The target is an IclR family transcriptional regulator from Paenibacillaceae.

Target sequence: MDRKYWVPALERADMILTAIARKPGEYKMTDLCEATAINKSSMFSLLRTMEALNWVSKDEKEAYALGAGMAYLNSVFIESHKQNYNLVEQFLQASIESVKSIGETFQLSVLDRNEIIYLAKQEGPSLVKLESSPGMRFPAHATAMGKMLLALLPLEELEKQYPDKILSPVTSHTVTDWKEFMVKMAEIRSNGYAVDDEEIIQGICCVAAPITDSSGRAVAAVSTSMMRHAYLDKQDAALQEVKRLGKSLSLA

Starting minibinder: SEDRMIRYAFRFLLSLLRGSGSSSSDSRRIDRFLRMVFDSGISVDEFEQLIDRAIEKYPDRFSDLSDSELRDLKEFARAQYENFREMHQ

All structures and outcomes here are a model's predictions, and none has been checked by experiment.

The first mutant swaps the binder's leucine 73 to phenylalanine and glutamate 82 to phenylalanine. Both sit on helix 4, where they graze the target's Val128 and Gln202, respectively. This binder is predicted to stick worse than the starting design, which remains the current lead. Phe73 rests against Val128, but the binder shifts, gaining bonds to the target's Lys129 and losing a hydrogen bond to its Ser172. The added bulk may unsettle the helix's fit.

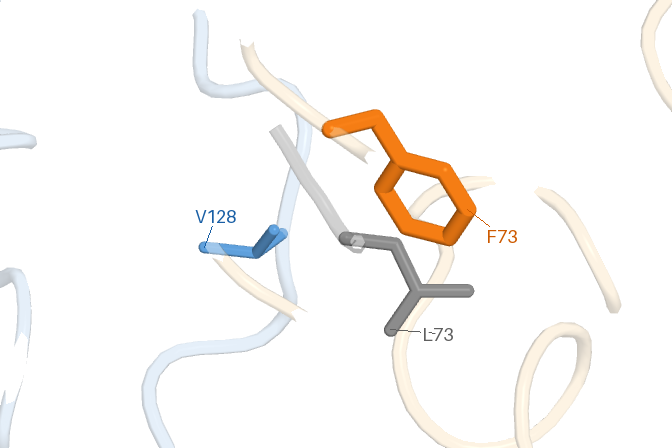
Leucine 73 to phenylalanine beside the target's Val128, with the old side chain gray, the new one orange and the target blue. Throughout, dashed lines are the polar contacts of just the one model drawn; the discussion ignores those that don't recur across predictions.

The next mutant swaps serine 24 to aspartate, at a loop position with no lasting contact, and glutamate 75 to lysine, at the edge of the target's Met227 and His229. The complex is likely far looser than with the current lead. The model cannot place this binder reliably, so no contacts explain the loss.

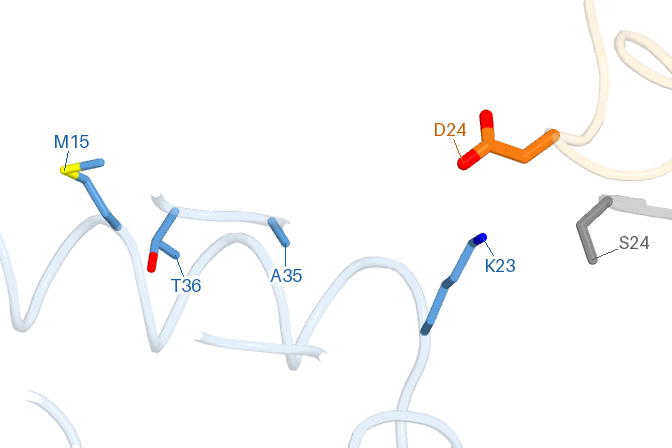
Serine 24 to aspartate near the target's Met15, Lys23, Ala35 and Thr36.

On helix 4, alanine 79 to arginine is paired with asparagine 83 to serine. Both original residues lie against the target's Gln202, and Asn83 also meets its Thr171 and hydrogen-bonds to its Ser172 backbone. The swaps leave the predicted hold much looser, with no dependable binding position. Arginine may crowd a snug site, or serine may fall short of the backbone.

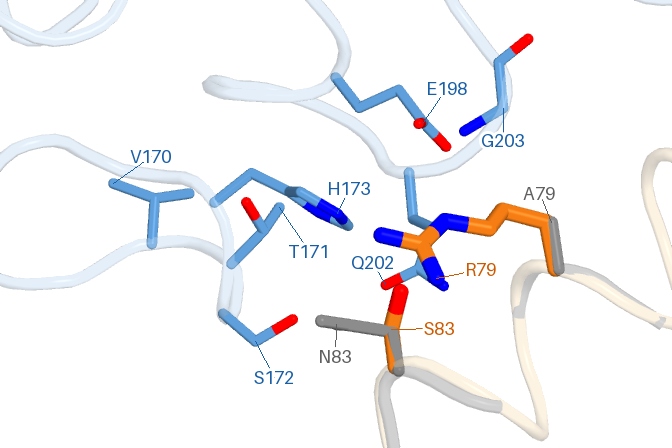
Alanine 79 to arginine and asparagine 83 to serine, overlaid on the lead's pose near the target's Thr171, Ser172 and Gln202.

Another mutant combines glutamate 82 to lysine, beside the target's Gln202, with asparagine 83 to valine, at the Ser172 backbone bond. In the model, these render the binder far less sticky, and its placement is again uncertain. Valine's side chain cannot hydrogen-bond, so both Asn83 replacements may lack the amide's reach and polarity, though neither is tested alone.

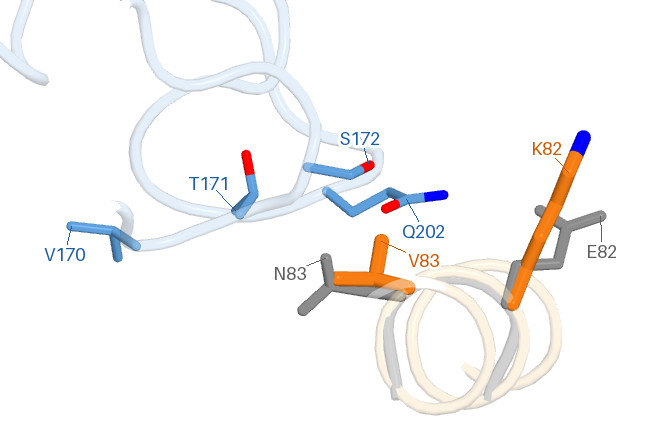
Glutamate 82 to lysine and asparagine 83 to valine, overlaid on the lead's pose near the target's Thr171, Ser172 and Gln202.

Glutamate 69 to glutamine comes with glutamate 86 to lysine. Glu69 leans on the target's Leu127, and Glu86 hydrogen-bonds to its Ser172. This binder is expected to stick about as well as the current lead, which is kept. Both new residues touch the same partners, although the hydrogen bond disappears. Neither negative charge seems essential.

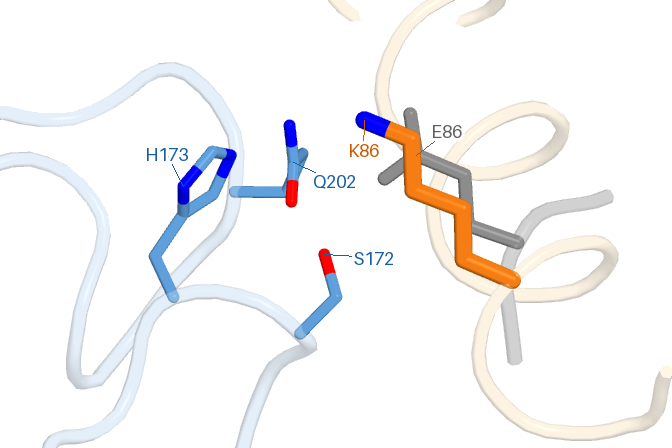
Glutamate 86 to lysine near the target's Ser172, His173 and Gln202.

A single swap, serine 20 to valine, alters a loop residue that brushes the target's Lys129 and Glu131. The complex is likely tighter, and this mutant becomes the current lead. Val20 nestles against the target's Ile201 and forms a backbone-to-backbone hydrogen bond with Glu131. Its branched, nonpolar side chain probably suits the isoleucine and favors an extended backbone that can pair with the target's.

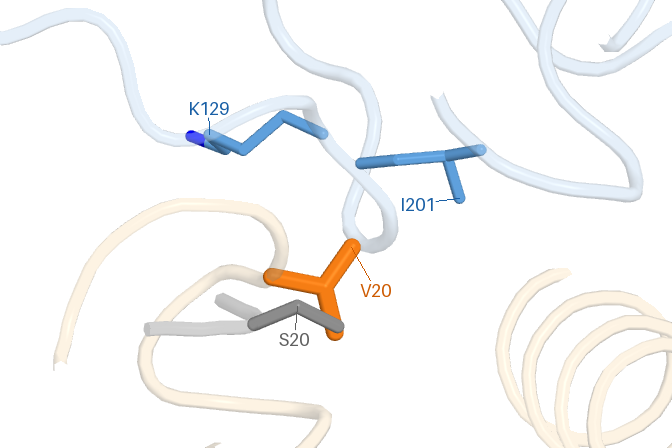
Serine 20 to valine beside the target's Lys129 and Ile201.

In the same loop, serine 22 to proline joins serine 24 to glycine. Ser22 lies against the target's Glu131, while Ser24 has no regular partner. The pair leaves the modelled hold tighter and is carried forward. Pro22 meets the target's Phe138 and Ile200, Gly24 skims its Glu131 and Met136, and the binder's Ser25 gains hydrogen bonds to Glu131. Proline's ring plausibly suits the nonpolar patch, while glycine may ease the turn.

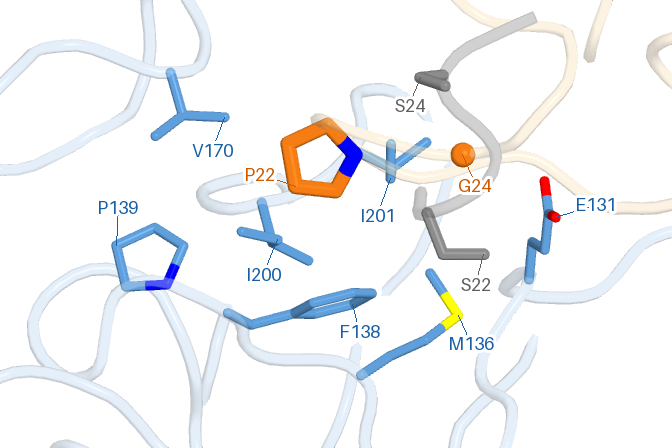
Serine 22 to proline and serine 24 to glycine near the target's Glu131, Met136, Phe138 and Ile200, with the old binder overlaid on the new pose.

Helix 4 next takes glutamate 75 to glutamine, phenylalanine 76 to threonine, alanine 79 to lysine and glutamate 82 to glycine. On the target, Glu75 contacts Met227, Phe76 sits among Val128, Ile201 and Ile204, Ala79 meets Gln202, and Glu82 just reaches it. The swaps render the binder far less sticky in the prediction, with no trustworthy placement. Losing the aromatic ring from its hydrophobic site is a plausible cause, but lysine could also crowd the interface and glycine weaken the helix.

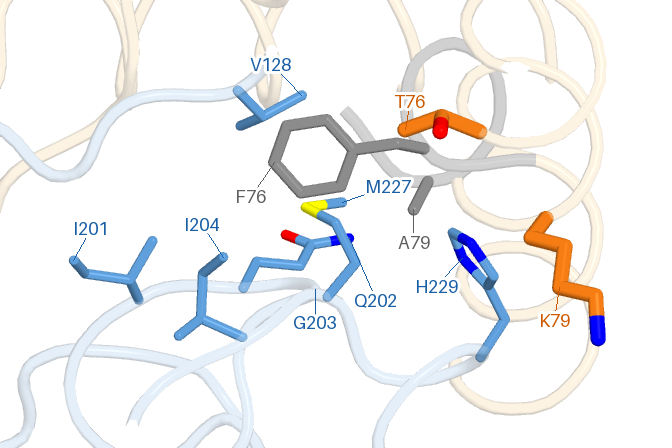
Phenylalanine 76 to threonine and alanine 79 to lysine among the target's Val128, Ile201, Gln202 and Ile204.

The following mutant swaps glutamate 69 to phenylalanine and alanine 79 to threonine. Glu69 now only grazes the target's Leu127, and Ala79 still abuts its Gln202. This binder is predicted to stick far worse than the current lead. Phe69 covers the target's Ser126 and Leu127, but the binder's Leu17 and Leu65 lose Leu127, Phe76 leaves Val128, and Thr79 hardly reaches Gln202. Either larger side chain may push established contacts apart.

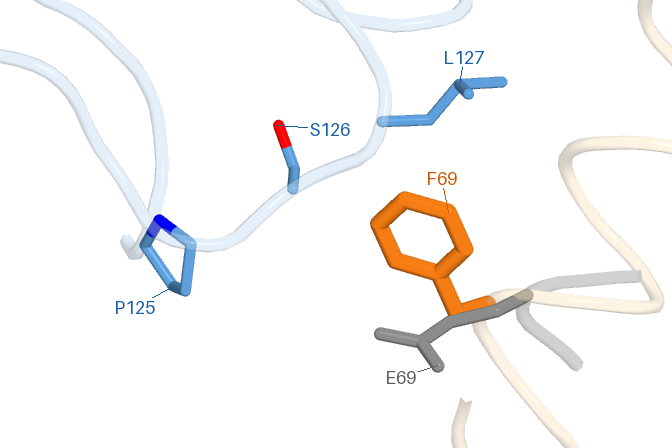
Glutamate 69 to phenylalanine by the target's Pro125, Ser126 and Leu127.

Leucine 17 to phenylalanine, serine 23 to leucine, glutamate 75 to arginine and glutamate 86 to leucine come together. The original residues respectively touch the target's Leu127, Met136 (lightly), Met227 and Ser172. The complex is likely much looser than with the current lead. Leu23's backbone bonds to the target's Arg22, and Arg75 to its His229. However, the binder loses Ser25's hydrogen bonds to Glu131, position 86's bond to Ser172 and Ala79's contact with Gln202, which may outweigh those gains.

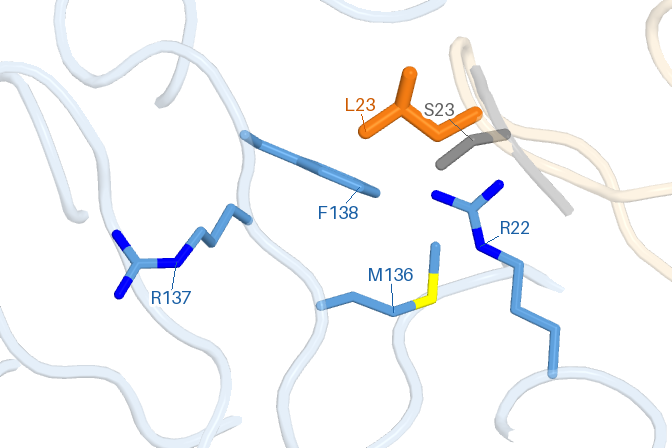
Serine 23 to leucine near the target's Arg22, Met136 and Phe138.

On helix 2, serine 25 to proline accompanies aspartate 26 to arginine. Ser25 hydrogen-bonds to the target's Glu131, which Asp26 only just touches. These swaps leave the predicted hold tighter, giving a new lead. Pro25 has no consistent partner here, but Arg26 forms a salt bridge with Glu131. Turning a like charge into an opposite one probably helps, and proline may steady the start of the helix.

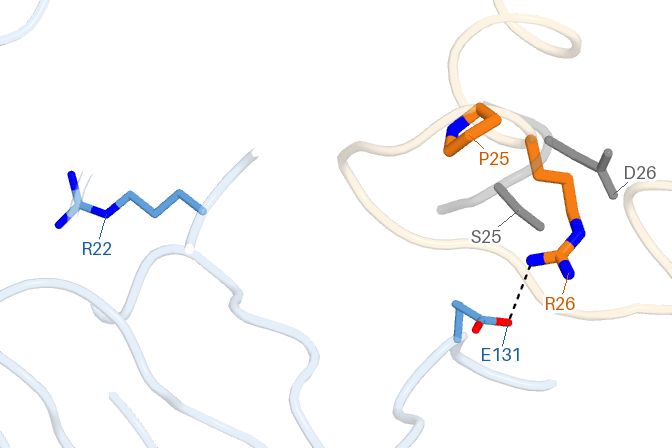
Serine 25 to proline and aspartate 26 to arginine near the target's Arg22 and Glu131.

Another mutant carries serine 15 to leucine, leucine 17 to isoleucine and arginine 18 to glutamine on helix 1, plus glutamate 86 to aspartate. Ser15 and Arg18 make no lasting contact, Leu17 meets the target's Leu127, and Glu86 bonds to its Ser172. The set renders the binder stickier in the model and is carried forward. Ile17 keeps Leu127, now joined by the binder's Leu73, while Gln18 brushes the target's Arg22 and Asp86 loses the Ser172 bond. Fuller burial of Leu127 or less repulsion from Arg22 could contribute, but no swap is isolated.

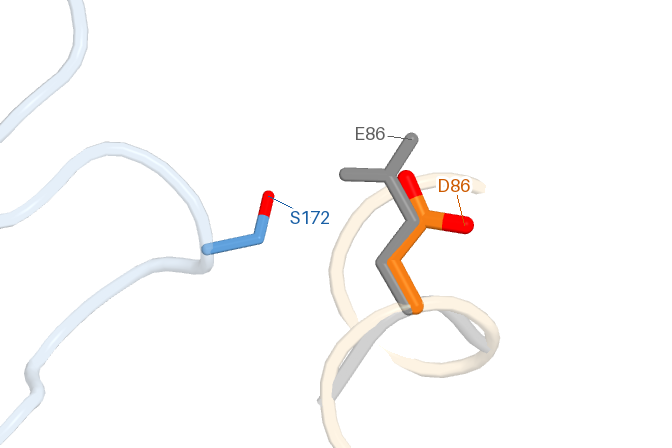
Glutamate 86 to aspartate beside the target's Ser172, with the old binder overlaid on the new pose.

Glycine 21 to tyrosine is paired with aspartate 86 to leucine. Gly21 skims the target's Glu131, Phe138 and Ile201, and Asp86 its Ser172. This binder is expected to stick far worse than the current lead. Tyr21 spreads over the target's Glu131, Met136 and Phe138, and Leu86 rests on Ser172. These added contacts do not explain the drop. The loop may need glycine's flexibility, or leucine may suit the polar site poorly.

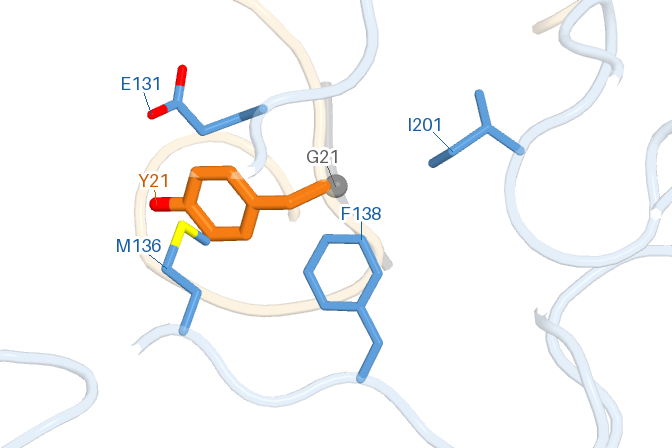
Glycine 21 to tyrosine near the target's Glu131, Met136, Phe138 and Ile201, with the old binder overlaid on the new pose.

Leucine 14 to methionine, at a helix 1 position without a regular partner, comes with glutamate 69 to glutamine, against the target's Leu127. The complex is likely little different from the current lead's, and neither swap is kept. Met14 grazes the target's Glu34 and Ala35, and Gln69 stays on Leu127, again suggesting that charge matters little there.

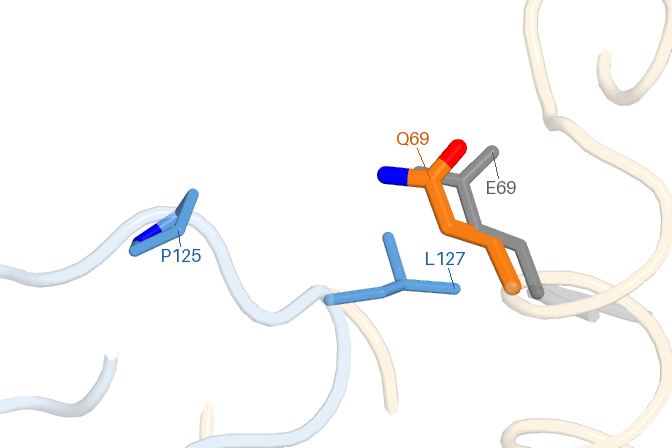
Glutamate 69 to glutamine by the target's Pro125 and Leu127.

The best design is the lead that gained Leu15, Ile17, Gln18 and Asp86 on top of Val20, Pro22, Gly24, Pro25 and Arg26. It is predicted to bind far better than the starting design, with a confidently modelled interface.

Final sequence: SEDRMIRYAFRFLLLLIQGVGPSGPRSRRIDRFLRMVFDSGISVDEFEQLIDRAIEKYPDRFSDLSDSELRDLKEFARAQYENFRDMHQ

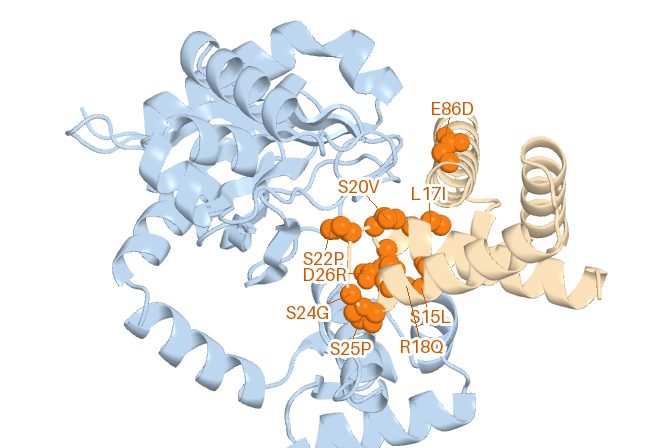
The final complex, with the target pale blue, the binder pale orange and side chains that differ from the start as orange spheres.

The predictions favor a binder that covers the target's nonpolar loop residues: Ile17, Leu65 and Leu73 around its Leu127, and aromatic Phe76 among its Val128, Ile201 and Ile204. Along helix 4, they favor keeping small Ala79 against the target's Gln202, the amides of Gln80 and Asn83 bonded to its Gln202 and Ser172 backbones, and Met87 on its Pro169 and Thr171. After helix 1, they favor Val20 on the target's Ile201 and paired with its Lys129 and Glu131 backbone, Pro22 on its Phe138 and Ile200, and positive Arg26 facing Glu131.

Negative charge appears dispensable at binder positions 69 and 86. The predictions argue against enlarging Ala79, replacing Phe76 or Asn83, putting a positive charge at 75 or leucine at 86, and adding aromatic bulk at 21, 69 or 73, although each warning comes from mutants with more than one swap.